The binder covered a surface of its target, a thioesterase domain-containing protein from Pseudomonadota, made up of an exposed β-strand edge, the helices beside it and the surrounding loops. All structures described here, and every gain, loss or tie, came from computation rather than measurement.

Target sequence: MPESTFTLADIDATLERVLAPWVRELGLRAEAVDADGVTLRLPFSESLRHAGGVVCGQVLMSAADTAMIVAIANALGNFRPMTTVSLTTNFMRPVIDGDVLVRANVLRLGKTVVFGEIELTGKDGKLAVQATTTYALL

Starting design, a 93-residue minibinder: SDYDADYTETVEVKREGDKIKMRFKAVNEDTGDEEVANITVNIKDLKSEKDIRAAAKGYAAKPKRVLSLFYGREDTDEQVILLLAWIMRHRSQ

Here is the predicted structure of the unmutated complex.
């Protein structure tokens, strides 16, 4: 099996370079990387919770999409322009507080299409959010 | 339709040509009943940060009539702006 192409530092540098400023404010940091994908940490902040008392779904979707982008860059060994074709996200358990681990796996790296899956785990180690996605490489 | 029932939520986002289609679904875990909201955004209408913020205000005003699967503050645009910024990334990559 091929080794991971990126280090954690490479992933963090990619996050700083490619994210728009307002997305960068989420504070995502590299936690782990291997041949299949990457794990990012979403630090908890009260600003991520809304009046209903849970971390916003929009935040969790943005974290998932970002994790997949860097997972694809890791698989390619560089950053290529890409666009998300689809993202289907299931919110199965609320995230009340605590950091979220965002694991993105590349399931298949095609010439022009990439298939991936993402799992978000709360502080209790339980799966809170699951997503499937398809990306187009440009 | 039990008002204290648990819900699970699904959000689908899909790019189709010049459009981003979003489907929000909530399922009542006790009854299996579904509530669905569909939103379509033209990518060409999201050319600048000003356009994104204007569109976000339009969507924030509509979630009161659609089952809001995203918890957000009604008078703040940050959560909707984050979703629309995600939509903009699909345009410009």
């Amino acid at each position: 099996m091929p080794e991971s192409t990126f280090t954690l530092a490479d992933i963090d540098a990619t996050l700083e370079r490619v994210l728009a400023p307002w997305v960068r404010e989420l504070g995502l940091r590299a936690e782990a990387v291997d041949a299949d994908g990457v794990t990012l940490r979403l630090p908890f902040s009260e600003s991520l919770r809304h009046a209903g008392g849970v971390v916003c779904g929009q935040v969790l979707m943005s974290a998932a999409d970002t994790a997949m982008i860097v997972a694809i860059a890791n698989a390619l060994g560089n950053f290529r322009p890409m666009t998300t074709v689809s993202l289907t996200t299931n919110f199965m358990r609320p995230v009340i507080d605590g950091d979220v681990l965002v694991r993105a796996n590349v399931l298949r790296l095609g010439k022009t299409v990439v298939f991936g899956e993402i799992e978000l785990t709360g502080k209790d180690g339980k799966l809170a959010v699951q997503a499937t996605t398809t990306y187009a490489l440009l | 339709s039990d008002y204290d029932a648990d819900y699970t939520e699904t959000v689908e986002v899909k790019r189709e040509g010049d459009k981003i289609k979003m489907r929000f679904k909530a399922v009542n875990e006790d009854t299996g009943d579904e509530e669905v909201a569909n939103i379509t955004v033209n990518i060409k209408d999201l050319k600048s940060e000003k356009d994104i913020r204007a569109a976000a205000k339009g969507y924030a005003a509509k979630p009161k009539r659609v089952l809001s699967l995203f918890y957000g503050r009604e008078d703040t645009d940050e959560q909707v702006i984050l979703l629309l910024a995600w939509i903009m990334r699909h345009r410009s990559q």

The binder's first strand paired with the target's edge, with backbone hydrogen bonds from Glu9, Val11, Val13 and Arg15 to target Phe91, Thr89, Leu87 and Val85, respectively. Its two helices and the loop between them reached target Trp22, His50, Gln58, Asp65 and Phe91. This design was the first lead, and each mutant was made from and compared with the current lead.

Mutating binder tyrosine 71 to serine had a neutral predicted effect. The tyrosine, in the first helix, had only grazed target His50, Cys56 and Gln58, and the serine was similarly marginal against His50 and Ala51. In this pose the ring apparently contributed little. The starting design remained the lead.

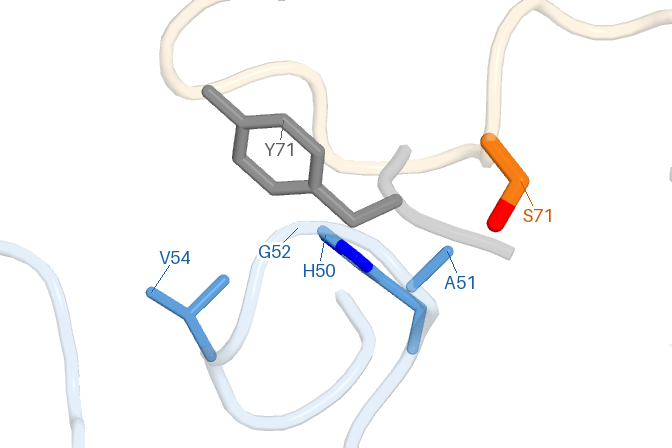
Tyrosine 71 to serine, with the old side chain in gray, the new one in orange and target His50, Ala51, Gly52 and Val54 in blue. Dashes in these pictures mark polar contacts in a single prediction; a bond that most other predictions lack is treated as absent in the text.

Arginine 15 to lysine ranked level with the current lead. This first-strand position kept its backbone hydrogen bond to target Val85, and the lysine added a bond to target Thr83. With charge and strand pairing preserved, the extra bond brought no evident benefit, and arginine stayed.

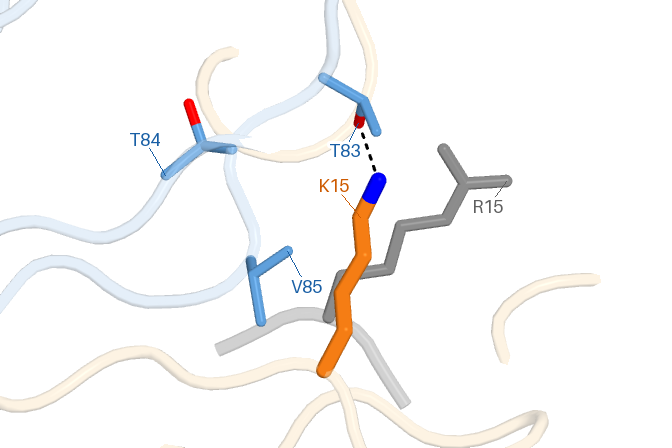
Arginine 15 to lysine, beside target Thr83, Thr84 and Val85.

Leucine 83 to phenylalanine, in the second helix, was favored by the calculation. Leucine had rested against target Gln58, whereas the larger ring also reached Trp22 and Met61, plausibly filling a hydrophobic patch more fully. The binder shifted, bringing its Met88 to target Thr83 and Val85 and its His90 to target Leu138. This mutant became the current lead.

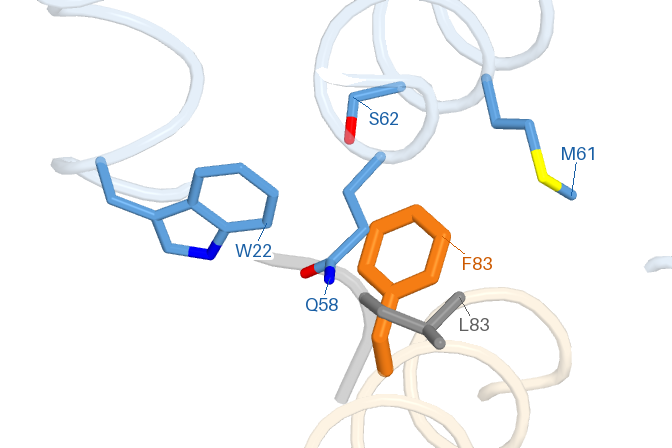
Leucine 83 to phenylalanine, with target Trp22, Gln58, Met61 and Ser62.

For leucine 82 to asparagine, the predicted effect was negative. Neither residue at this second-helix position held a consistent target contact, yet the pose moved, separating binder Phe83, Leu84 and Ile87 from target Trp22, Met61 and Asp65, respectively. The cost seemed indirect and may have been particular to the way the helix sat in this lead. Leucine was retained.

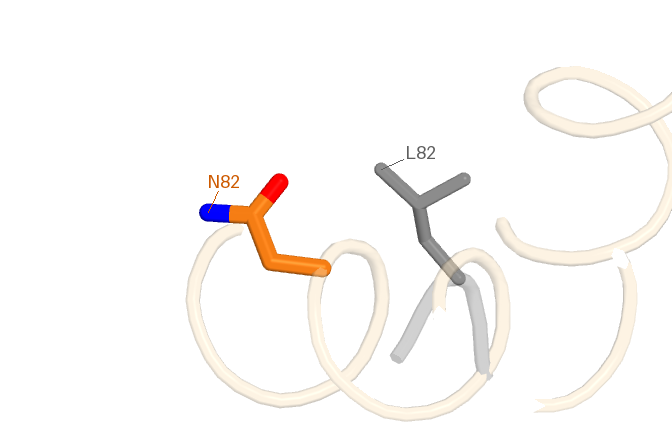
Leucine 82 to asparagine, with the old binder laid onto the new pose and no target residue near enough to draw.

Phenylalanine 83 to tryptophan ranked worse. The indole kept the contacts with target Trp22, Gln58 and Met61 and added packing and a hydrogen bond with Ser62. Farther along the helix, however, binder Trp86 lost target Val23, and binder Met88 lost target Thr83 and Val85. The bulkier ring may have been accommodated at its neighbors' expense, and Phe83 was kept.

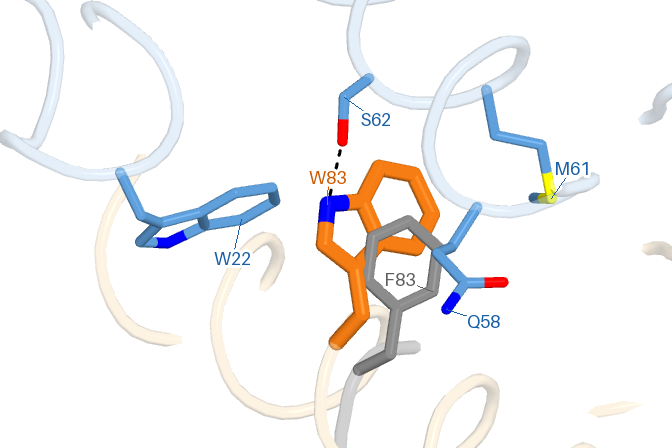
Phenylalanine 83 to tryptophan, among target Trp22, Gln58, Met61 and Ser62.

Threonine 8 to tryptophan was computed to be strongly unfavorable. The threonine, just ahead of the paired stretch of the first strand, had brushed target Phe91 and Met92. The mutant could not be placed reliably on the target, so crowding by the large ring was only a possible explanation. The mutation was dropped.

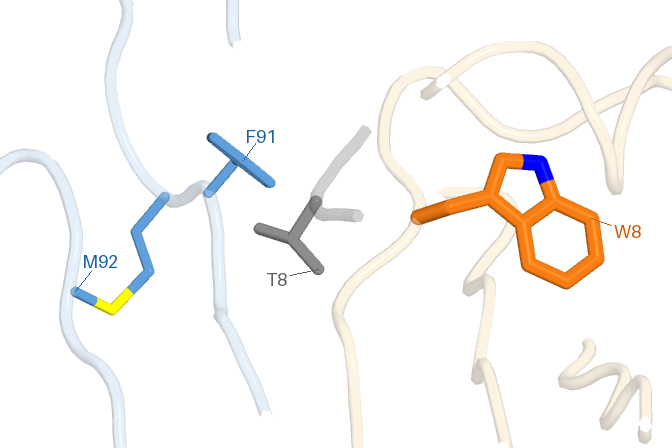
Threonine 8 to tryptophan, with the mutant overlaid on the earlier pose near target Phe91 and Met92.

With aspartate 75 changed to leucine, the design was more likely to bind, by the model. The aspartate, in the loop between the helices, had lightly touched target Gln58, while the leucine had no persistent partner. The pose shifted so that binder Tyr71, Arg73 and Gln79 met target Val54, Gly52 and His50, respectively. In exchange, binder Val11 and Leu84 left target Met61, and binder Phe83 left target Trp22. The gain probably came from this reseating toward the target's loop. The current lead now carried Leu75 and Phe83.

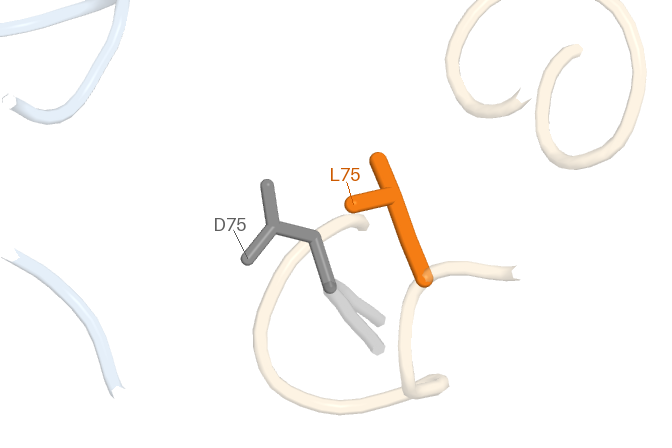
Aspartate 75 to leucine, with the old binder superposed on the new pose and no target residue within drawing range.

Glutamine 79 to leucine was heavily disfavored by the calculation. From the second helix, glutamine had lain against target His50 and hydrogen-bonded to it. Leucine, whose side chain cannot make that bond, only skimmed target Gln58. Binder Gly72 found His50 through a backbone hydrogen bond in the altered pose, but binder Tyr71, Arg73 and Phe83 lost target Val54, Gly52 and Gly57. A polar side chain here appeared to help hold the pose, and glutamine stayed.

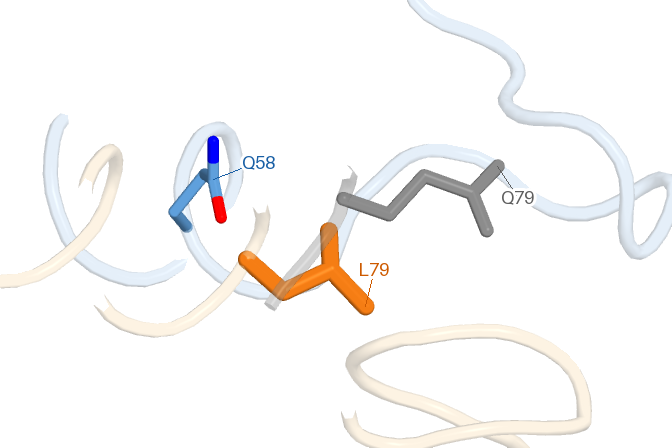
Glutamine 79 to leucine near target Gln58, with the old binder laid onto the new pose.

Phenylalanine 70 to glutamate ranked far worse. The first-helix ring had nestled against target Phe91, Met92, Arg93 and Pro94, whereas glutamate made only glancing contact with His50, Val54, Phe91 and Pro94. The binder moved, and although its Leu69 reached target Gly57 and Gln58, its Gln79 lost packing against target His50. A carboxylate was likely a poor match for this largely nonpolar patch, and the lead was unchanged.

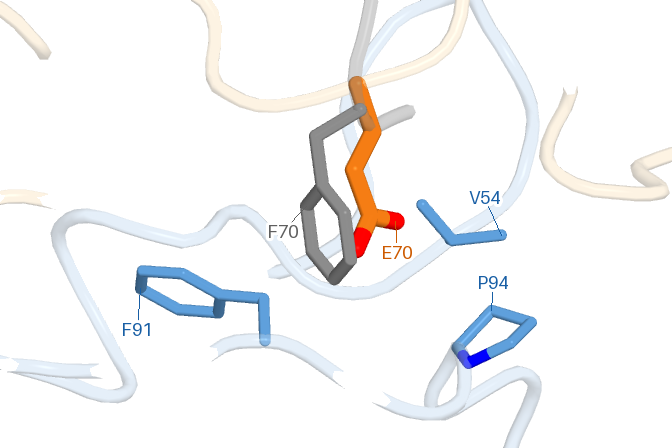
Phenylalanine 70 to glutamate near target Val54, Phe91 and Pro94, with the old binder overlaid on the new pose.

The calculation was indifferent to glutamate 12 to serine. Both side chains lay against target Thr88 across the strand pairing, and serine also hydrogen-bonded to it. Neither length nor charge seemed important here, and glutamate was kept.

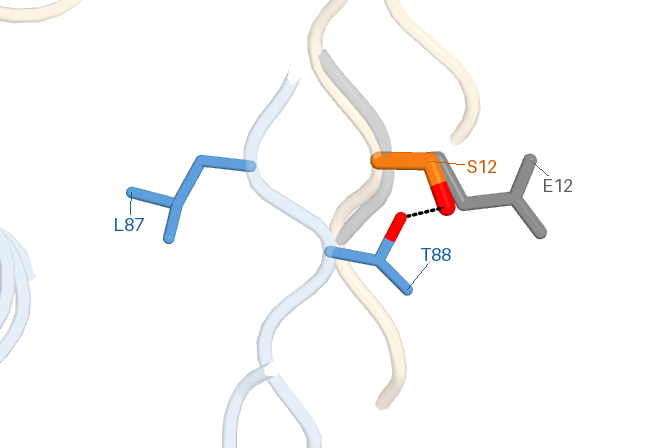
Glutamate 12 to serine, opposite target Leu87 and Thr88.

Tyrosine 71 to leucine had a large negative predicted effect. In the current lead the tyrosine leaned on target Val54, but leucine scarcely reached Gln58. The pose changed, restoring contacts with target Trp22 and Met61 while pulling binder Phe70 off target Met92, Arg93 and Pro94. Serine had been tolerated before the Val54 contact existed, which suggested that the ring's value depended on the pose. Tyrosine remained.

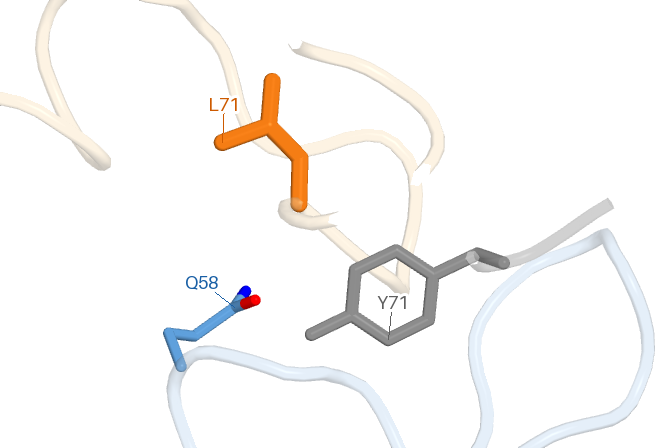
Tyrosine 71 to leucine near target Gln58, with the old binder superposed on the new pose.

Changing phenylalanine 70 to tryptophan made the design much less likely to bind, by the model. No dependable pose emerged to compare with phenylalanine's fit against target Phe91 through Pro94. Aromatic character alone was evidently insufficient, perhaps because the indole was too large, and the binder kept Phe70.

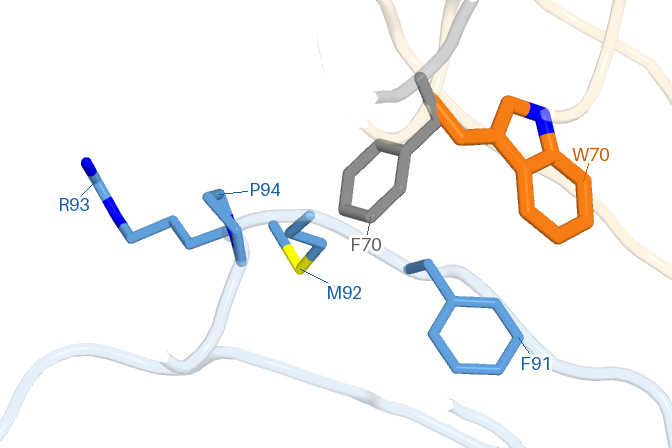
Phenylalanine 70 to tryptophan, with target Phe91, Met92, Arg93 and Pro94.

Binder arginine 91 to phenylalanine was computed to be favorable. Near the end of the second helix, arginine had formed a salt bridge with target Asp65 and touched Thr84. Phenylalanine gave up the bridge and lay across target Thr84 and Ser86. Binder His90 now packed against and hydrogen-bonded to target Asp65, and binder Trp86 gained target Leu87. The ring may have covered the strand better while histidine compensated for the lost bridge. This mutation joined Leu75 and Phe83 in the current lead.

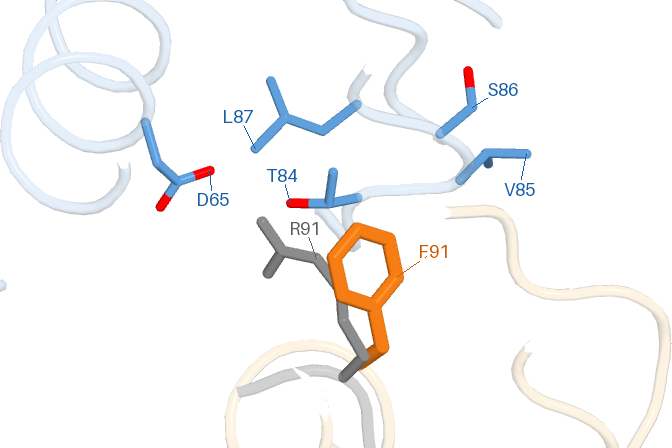
Arginine 91 to phenylalanine, with target Asp65, Thr84, Val85, Ser86 and Leu87.

Glutamine 79 to glutamate left the ranking essentially unchanged. Glutamate still rested on target His50 but hydrogen-bonded to the backbone of target Ala51 instead, while binder Arg73 gained a bond to His50. Unlike leucine, it preserved a polar link to this loop, which may explain the tolerance. The lead retained glutamine.

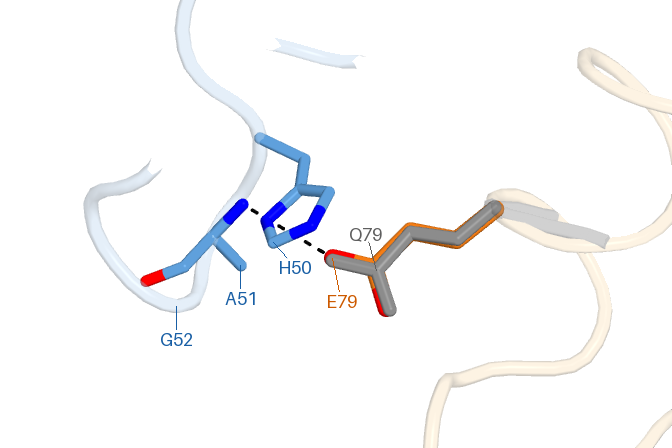
Glutamine 79 to glutamate, beside target His50, Ala51 and Gly52.

Glutamate 9 to leucine was neither favored nor disfavored. Both first-strand residues packed against target Phe91 and made the same backbone hydrogen bond with it, an interaction that needs no particular side chain. Binder Phe83 lost its contact with target Gln58 at no apparent cost. The mutation was not carried forward.

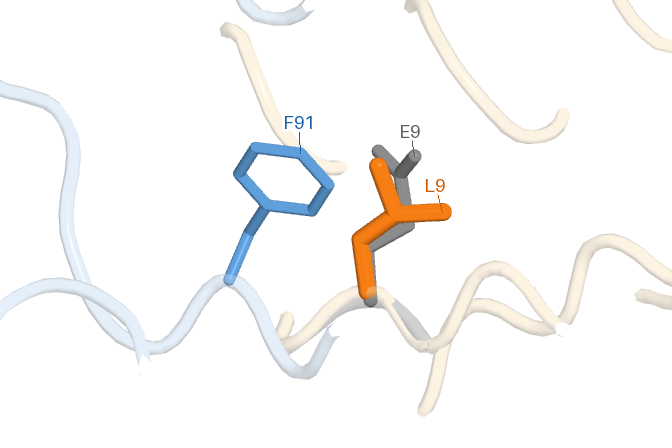
Glutamate 9 to leucine, against target Phe91.

Leucine 82 to asparagine, made this time in the current lead, was computed to be neutral. Both residues only grazed target Gln58, and binder Trp86 lost its contact with target Leu87. The earlier penalty had come with a change of pose that did not recur, so the mutation's effect seemed to depend on its background. Leucine stayed.

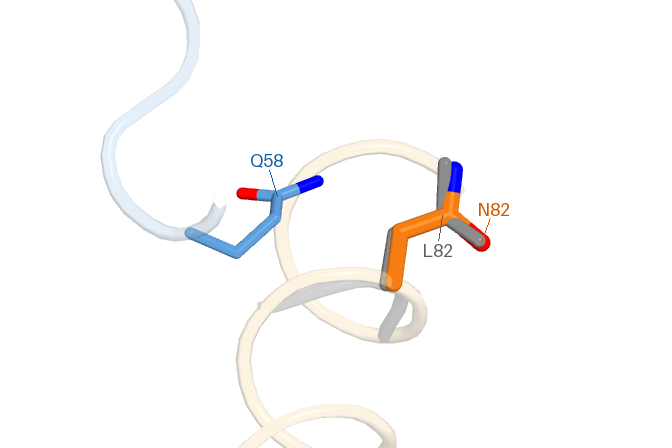
Leucine 82 to asparagine, near target Gln58.

The best design overall combined aspartate 75 to leucine, leucine 83 to phenylalanine and arginine 91 to phenylalanine. It ranked far better than the start, and its interface was predicted with confidence.

Final sequence: SDYDADYTETVEVKREGDKIKMRFKAVNEDTGDEEVANITVNIKDLKSEKDIRAAAKGYAAKPKRVLSLFYGRELTDEQVILFLAWIMRHFSQ

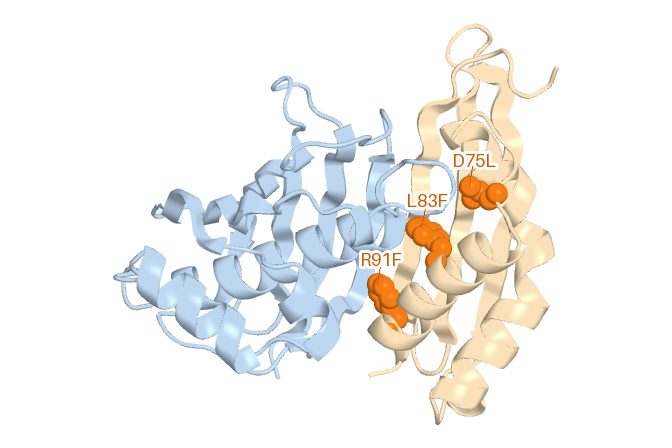
The whole final complex, with the target in pale blue, the binder in pale orange and the changed side chains Leu75, Phe83 and Phe91 as orange spheres.

On this target, the predictions favored a binder strand paired through positions 9, 11, 13 and 15 with target Val85 to Phe91, and they tolerated the side-chain changes tried at 9, 12 and 15. From the binder's helices they preferred phenylalanine at 70 against target Phe91 to Pro94, at 83 against target Gln58 and Met61, and at 91 over target Thr84 and Ser86. Binder Trp86 and His90 also met the target's helices, though neither was varied. Leucine was favored over aspartate at binder position 75, and in the resulting pose the target's His50 to Val54 loop was best served by tyrosine at 71 and a hydrogen-bonding glutamine or glutamate at 79.

The predictions argued against tryptophan at binder positions 8, 70 and 83, glutamate at 70, and leucine at 71 or 79, while asparagine at 82 was neutral at best. An added hydrogen bond did not by itself improve the ranking, and each favored mutation came with new contacts elsewhere in the interface.